# A nanobody against the helix and strand of a DUF1659 protein

The site on this target, a DUF1659 domain-containing protein from Lactobacillales, posed a mixed chemical problem. A helix displayed hydrophobic side chains among charged ones, while the strand beside it offered backbone groups for hydrogen bonding. A nanobody (VHH) had to fit both surfaces at once.

Target sequence: MDEAKKLHAETSERKVKYDVALDDGKTKTYTLSKINVNLSYEDMDFLVRKIAKLQDVGEVTAIYEVQMNMIH

Starting nanobody sequence: QLQLVESGGGLVQPGGSLRLSCEASGFTSDIYLMYWYRQAPGKQRELVAFIDSDGKIEYADSVKGRFTISRDNAKNTVYLQMNSLRPEDTAIYYCAKILPEREISELYWGKGTPVTVSS

Computed backbone of the complex, before any changes:
């Protein structure tokens, strides 16, 4: 019996962090949280750029996916 | 409570039309983004239509010319008018909303409304 105590990982939290270049030349990091695990990288890019534009905070310069995986 | 409730899904023949509604309650912000997504069994989720609080609209190429997103701010409701429906439009359709708040924006999802396009 080689699988009685096998562990696996499930994503418990997924979010996108993105850097924005501000008017003063500084960079600020923002977060889009509670994203669906099936959201594609293309959708992430689209959404964070729309958020940044709607908030009028500057140009997105970097995008990161952040995941927490629960091992049990 | 912050809620998104989709309605208007059902069974329709190819070439038919349906109008989906997404009613948002408990949201107080003037600034938001709203989306319709769909997911068919065994398929990747697909963004279908987008509208922001400035009224800017975008569509997936697969639905341009057939689907129209619109909103009624007095009713806190966003609509998806689906015309010329095809079997490949069969999916669960989800409404989603993003509140761009300060430094942390949150994505809210409805429970979905099923659409079946079949003879």
């Amino acid at each position: 019996m080689d699988e009685a105590k096998k562990l696996h990982a499930e994503t418990s939290e997924r979010k996108v962090k993105y850097d924005v270049a501000l008017d003063d030349g500084k960079t600020k990091t923002y977060t889009l949280s509670k994203i669906n695990v099936n959201l594609s990288y293309e959708d992430m890019d689209f959404l964070v750029r729309k958020i940044a534009k709607l908030q009028d905070v500057g140009e997105v310069t970097a995008i990161y996916e952040v995941q927490m995986n629960m091992i049990h | 409570q912050l809620q998104l409730v989709e309605s208007g899904g059902g069974l329709v023949q190819p070439g038919g039309s349906l109008r989906l509604s997404c009613e948002a309650s408990g949201f107080t912000s003037d600034i938001y983004l709203m989306y319709w997504y769909r997911q068919a069994p065994g398929k990747q989720r697909e963004l279908v239509a987008f509208i922001d609080s400035d009224g800017k609209i975008e569509y997936a190429d697969s639905v341009k010319g057939r689907f129209t997103i619109s909103r009624d701010n007095a009713k806190n409701t966003v609509y998806l008018q689906m015309n010329s429906l095809r079997p490949e439009d069969t999916a669960i359709y989800y409404c989603a909303k993003i509140l761009p708040e300060r430094e942390i924006s949150e994505l809210y999802w409805g429970k979905g409304t099923p659409v079946t396009v079949s003879s």

All structures and binding effects described here were computed, and none were measured. Residues are numbered sequentially along each chain, without an antibody numbering scheme. Each trial was built on and compared with the working design, meaning the best variant up to that point.

## Trial 1: L33F and E58W

Binder L33, in CDR1, lay against K50, I51 and L54 of the target helix. Binder E58, in CDR2, touched target F46 and formed a salt bridge with target K50. With aromatic residues at both positions, computed binding went down, and the starting design was kept.

The variant could not be placed reliably on the target, so its contacts could not be read. Crowding and loss of the charge pair were both plausible causes.

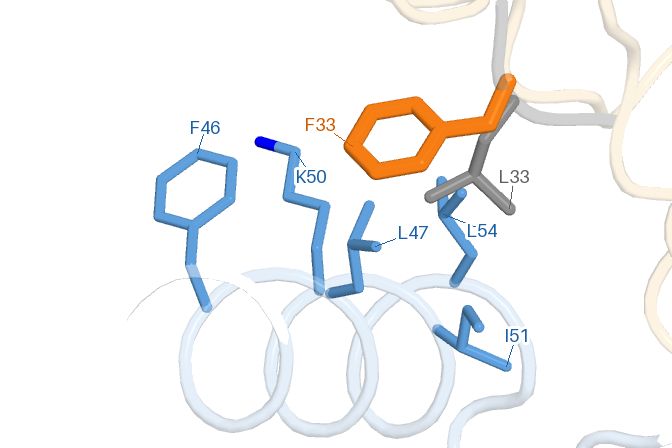
L33F beside target F46, L47, K50, I51 and L54, with the old side chain in gray, the new one in orange and target residues in blue. Each close-up shows one of several predicted models, with close polar atoms joined by dashes; the text goes by what most predictions agree on, which may be fewer bonds.

## Trial 2: I31K and L33I

In the binder's CDR1, I31 rested on target L54, and L33 on target K50, I51 and L54. The modelled interaction got stronger, and both mutations entered the working design.

I33 kept the same partners, while K31 only grazed target L54. Binder P100 shifted from target Q55 to L54, and the binder's L47 met the target's L47. Isoleucine may have fitted the helix better, and lysine may have suited a partly exposed position, but the trial did not separate them.

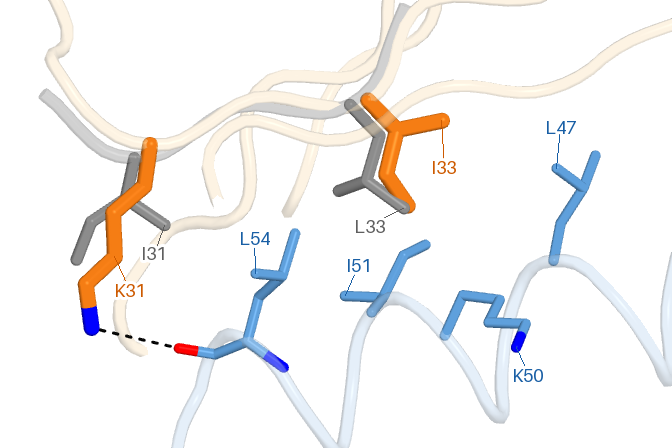
L33I and I31K with target L47, K50, I51 and L54.

## Trial 3: Y35F and S53V

Binder Y35, in CDR1, sat against target L47, and binder S53, in CDR2, lay at the fringe of target L54. This pair of mutations lowered computed binding and was dropped.

F35 still touched target L47, and V53 now pressed on target L54. Other contacts rearranged, with binder D52 losing target L54 and binder I98 losing target L32. Either the missing hydroxyl groups or the rearrangement could have outweighed the added hydrophobic contact.

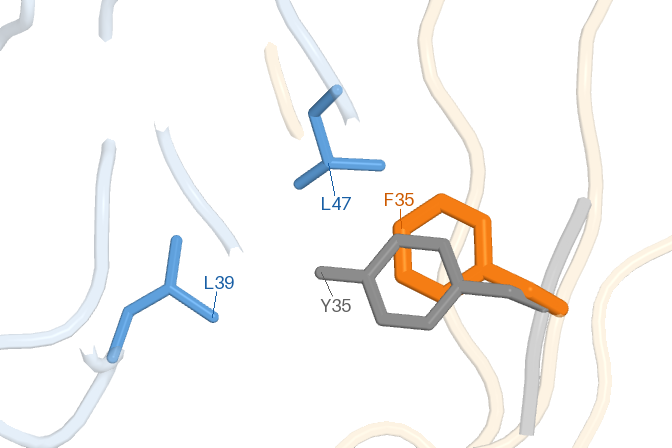
Y35F with target L39 and L47.

## Trial 4: F50W and L107A

Binder F50, in CDR2, covered target F46 and K50. Binder L107, in CDR3, paired its backbone with target S33 and leaned on target I35. The modelled interaction became far weaker, and neither mutation was kept.

W50 reached the same helix residues. A107 preserved the backbone hydrogen bond but lost target I35. Alanine probably left a gap, and tryptophan may have been too bulky, though their shares of the loss were unknown.

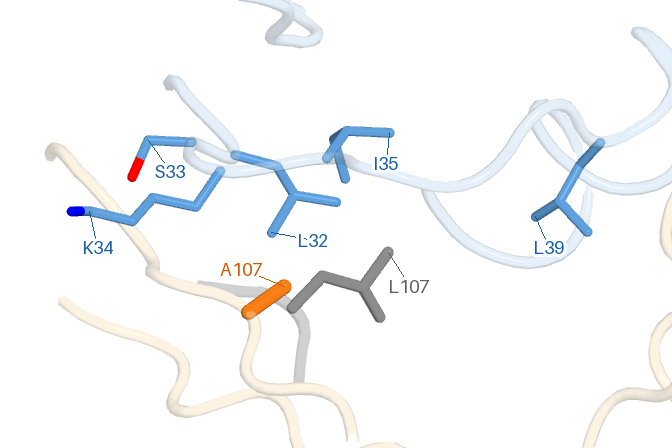
L107A with target L32, S33, K34, I35 and L39.

## Trial 5: D52W

Binder D52, in CDR2, touched target L54. Replacing it with tryptophan sent computed binding sharply down, so aspartate stayed.

W52 contacted target K50 as well as L54, but binder F50 lost target K50 and binder E58 lost target F46. The large ring appeared to gain its place on the helix at its neighbours' expense.

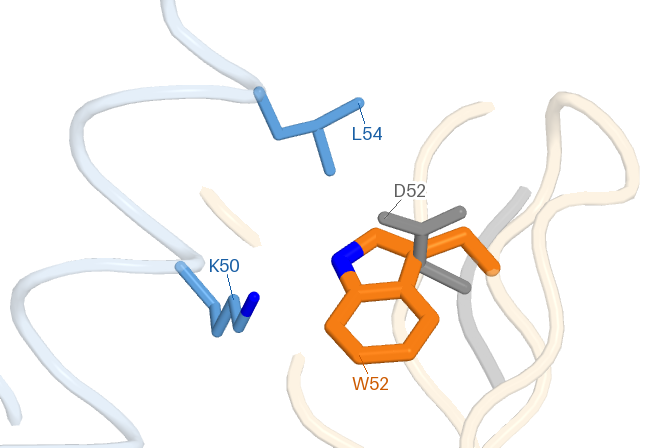
D52W with target K50 and L54.

## Trial 6: I33L and R102L

Binder I33 sat among target K50, I51 and L54, whereas R102, in the binder's CDR3, only brushed target Y30 and Q55. Leucine at both positions weakened the modelled interaction, and the working design stood.

Each leucine kept its predecessor's partners. Binder P100 regained target Q55, and binder L47 lost target L47, reversing some shifts from trial 2. This was consistent with a preference for isoleucine at position 33, although removing the arginine could also have mattered.

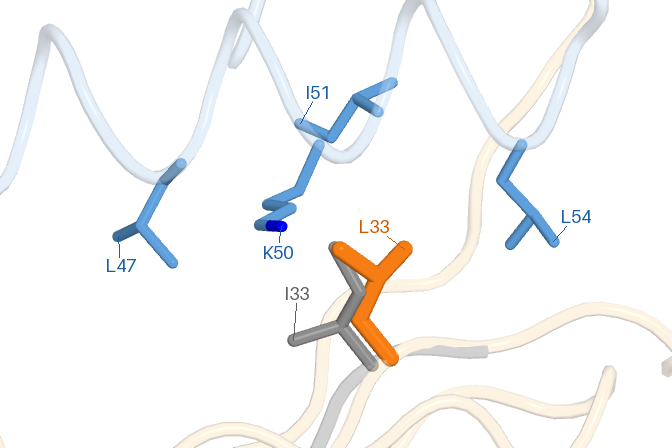
I33L with target L47, K50, I51 and L54.

## Trial 7: Y32H and E103I

Binder Y32, in CDR1, made marginal contact with target L54. Binder E103, in CDR3, formed a salt bridge with target K28 and a backbone hydrogen bond with target T31. Computed binding fell steeply, and the pair was rejected.

H32 had no consistent partner. I103 retained the backbone bond but no longer touched target K28. Losing the charge pair was the likelier cause, though a role for Y32 in supporting CDR1 could not be excluded.

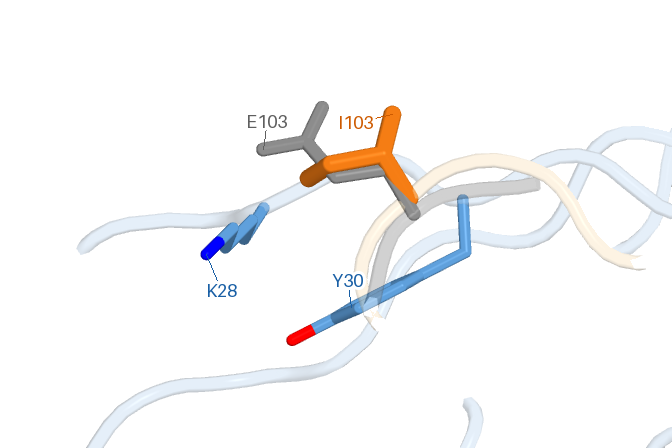
E103I with target K28 and Y30.

## Trial 8: I33E and R102P

Binder I33 contacted target K50, I51 and L54, and binder R102 lay just within reach of target Y30 and Q55. The mutations left the modelled interaction much weaker and were discarded.

E33 kept only a glancing contact with target L54, and binder Y35 slid from target L47 to F46. P102 remained peripheral. A carboxylate is costly to bury against hydrophobic side chains, which probably explained its withdrawal. Proline may also have strained CDR3.

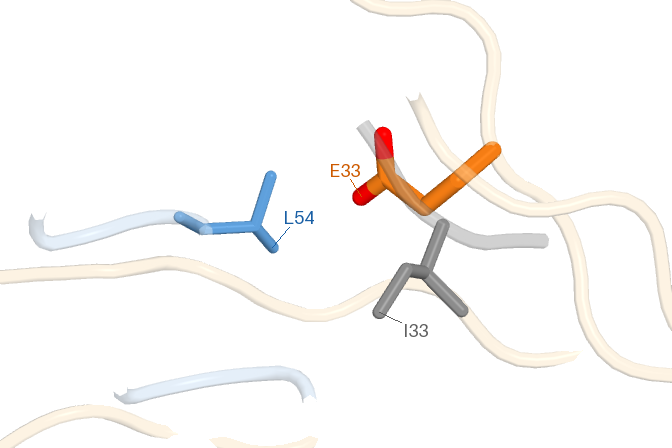
I33E near target L54, with the old binder superimposed on the new pose.

## Trial 9: E103Q and S105I

Both positions lay where CDR3 ran along the target strand. Binder E103 paired with target K28, and binder S105 made backbone hydrogen bonds with target T31 and S33. Computed binding went down, leaving the working design unchanged.

Q103 held its backbone bond to target T31 but lost the salt bridge. I105 kept the strand pairing and reached target Y18, Y30 and L32, while binder I98 lost target L32 and L47. The missing charge and the displacement of I98 were both reasonable explanations.

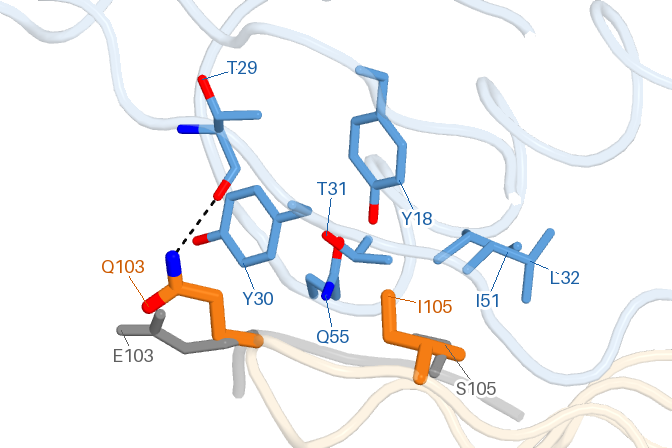
S105I and E103Q with target Y18, T29, Y30, T31, L32, I51 and Q55.

## Trial 10: I104V

Binder I104, in CDR3, rested on target T31. Shortening it to valine left the modelled interaction about the same, and isoleucine was retained.

V104 touched the same threonine, suggesting that the extra carbon contributed little.

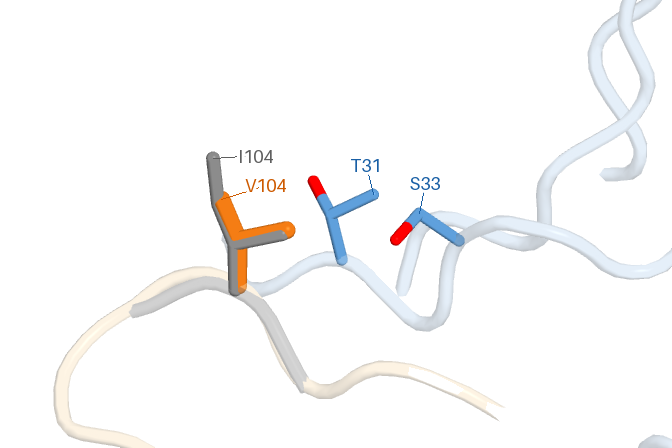
I104V with target T31 and S33.

## Trial 11: S105L

Binder S105, hydrogen-bonded through its backbone to target T31 and S33, was now changed alone. The result was a large drop in computed binding, so serine stayed.

L105 preserved those bonds and added contacts with target Y18 and L32. As in trial 9, however, binder I98 lost target L32, and binder E101 lost its backbone hydrogen bond to target Q55. A bulky residue here seemed to disturb the seating of the rest of CDR3.

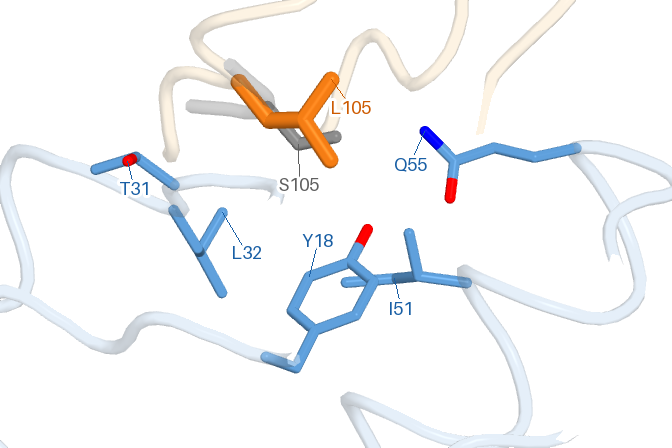
S105L with target Y18, T31, L32, I51 and Q55.

## Trial 12: E101G

Binder E101, in CDR3, engaged target Q55 through a backbone hydrogen bond. Removing its side chain strengthened the modelled interaction, and G101 joined the working design.

Glycine made the same bond, so the contacts did not explain the gain. It may have eased a turn in the loop or removed an unhelpful charge.

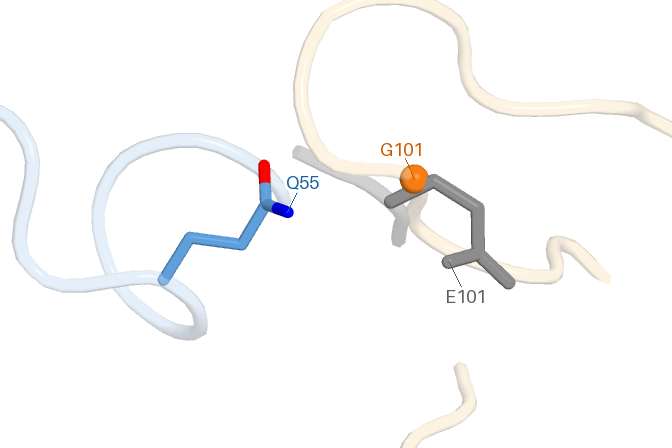
E101G with target Q55.

## Trial 13: K31V

In the working design, binder K31 now donated a hydrogen bond to the backbone of target L54. With valine in its place, computed binding decreased, and lysine was kept.

V31 lay against target L54 but could not make that bond. Together with trial 2, in which lysine replaced isoleucine, this suggested that a polar contact served better here than a branched hydrophobic one.

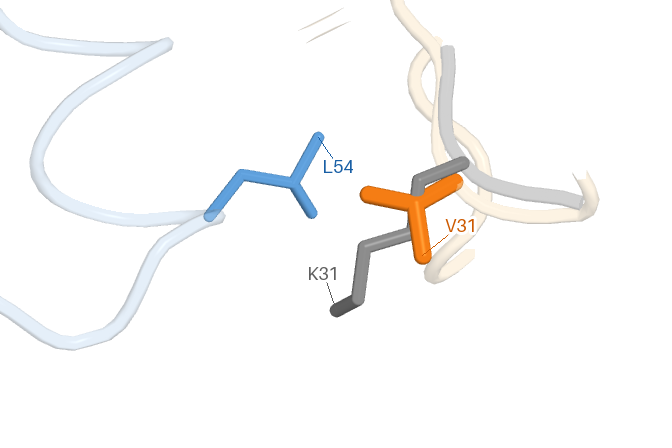
K31V with target L54.

## Trial 14: P100V and L107D

In the binder's CDR3, P100 touched target Q55, while L107 bonded to the backbone of target S33 and rested on target I35. Computed binding went up, and both mutations were carried forward.

V100 reached target I51 and L54 as well as Q55. D107 kept leucine's contacts and added a hydrogen bond to the backbone of target N36, a residue that binder Y37 also came to touch. Some packing on target T31 and L32 was lost. Broader helix coverage and the new polar bond could each have helped, but neither mutation was tested alone.

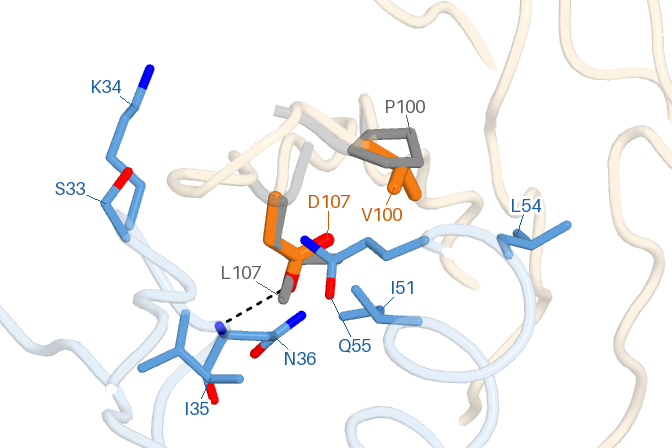
L107D and P100V with target S33, K34, I35, N36, I51, L54 and Q55.

## Trial 15: F50W and V100L

Binder F50 lay across target F46, L47 and K50, and binder V100 across target I51, L54 and Q55. Enlarging both made the modelled interaction far weaker, and the variant was set aside.

L100 kept valine's partners, but W50 lost target L47. In the binder's framework, L47 lost target F46 and L47, and R45 lost its hydrogen bond to target N36. F50W had also accompanied a large loss in trial 4, making it the likelier cause, although it was never isolated.

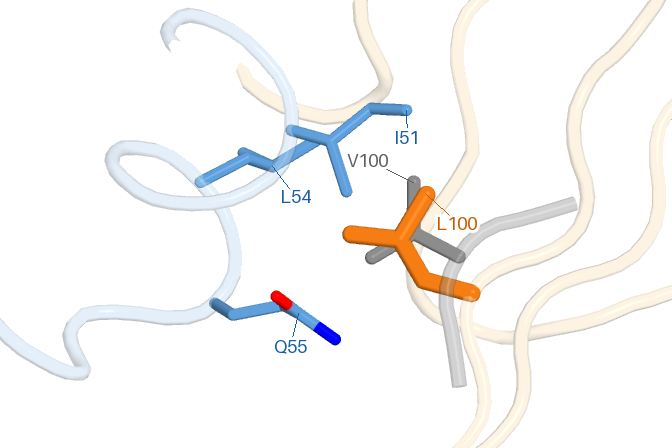
V100L with target I51, L54 and Q55.

## Trial 16: V100I and D107E

Binder V100 touched target I51, L54 and Q55, and binder D107 engaged target S33, I35 and N36. Adding a carbon to each left computed binding essentially level, so the working design did not change.

I100 had the same partners. E107 lost the bond to the backbone of target N36, but binder R45 switched its own bond to that backbone, and binder E106 met target K34. These exchanges may have roughly cancelled.

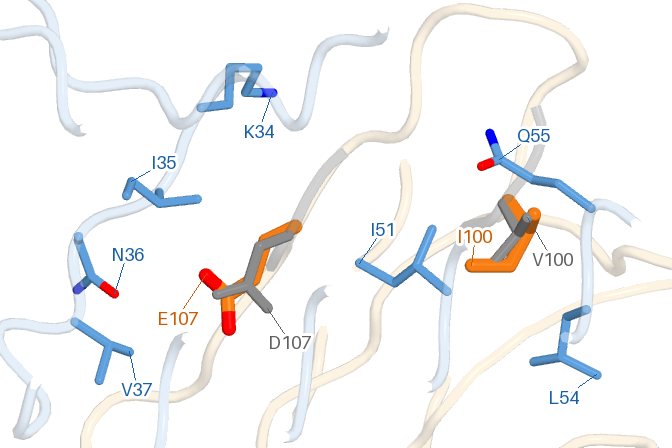
D107E and V100I with target K34, I35, N36, V37, I51, L54 and Q55.

## Trial 17: K56S

Binder K56, in CDR2, had no persistent contact with the target. Serine made no appreciable difference to the modelled interaction and was not adopted.

S56 only skimmed target K50, so the position was probably too peripheral to matter much.

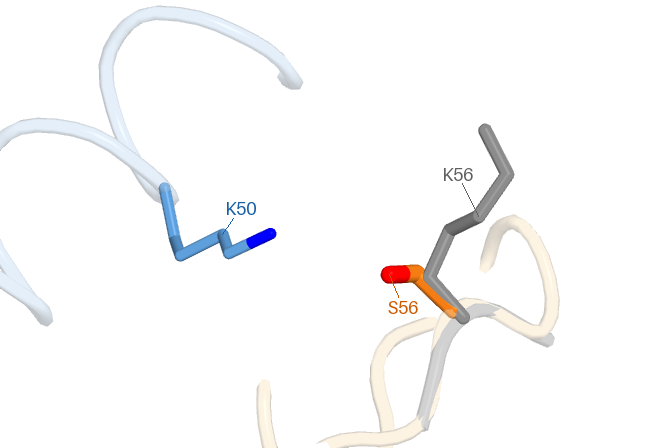
K56S with target K50.

## The final design: I31K, L33I, P100V, E101G and L107D

The best design overall came from trial 14. Its computed binding was far stronger than that of the starting design, and its interface was predicted with confidence.

Final nanobody sequence: QLQLVESGGGLVQPGGSLRLSCEASGFTSDKYIMYWYRQAPGKQRELVAFIDSDGKIEYADSVKGRFTISRDNAKNTVYLQMNSLRPEDTAIYYCAKILVGREISEDYWGKGTPVTVSS

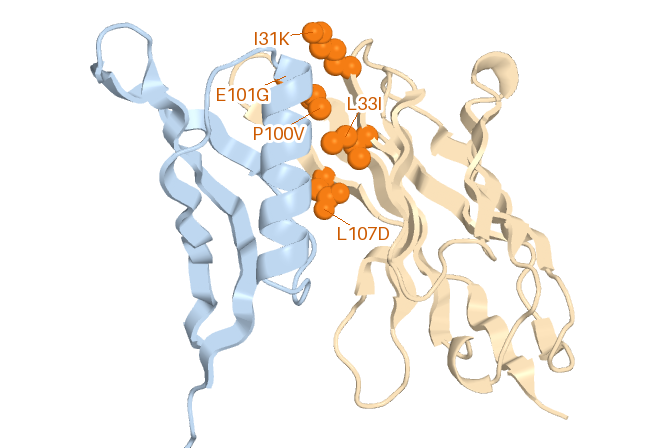
The whole final complex, with the target in pale blue, the binder in pale orange and side chains that differ from the start as orange spheres.

## What this target wants from a binder

On the target helix, the predictions favored hydrophobic side chains of moderate size. Binder I33, I98 and V100 covered the region around target I51 and L54, with isoleucine apparently tolerated at position 100. Binder Y35, L47 and F50 covered the region around target F46 and L47. At the margins, binder E58 paired with target K50, and lysine was preferred to valine at binder position 31.

Along the target strand, the predictions favored backbone pairing of binder positions 103, 105 and 107 with target T31 and S33. The preferred CDR3 had glycine at 101, glutamate at 103 facing target K28, and a small serine at 105. At 107, aspartate or glutamate reached target I35, while binder framework residues Y37, R45 and W109 met the loop around target N36.

The predictions argued against tryptophan at binder position 52 and bulk at 105. On the less direct evidence of paired mutations, they also disfavored tryptophan at 50, an aromatic or acidic residue at 33, a neutral residue at 103 and alanine at 107. Larger side chains that gained contacts while displacing their neighbours repeatedly went with lower computed binding.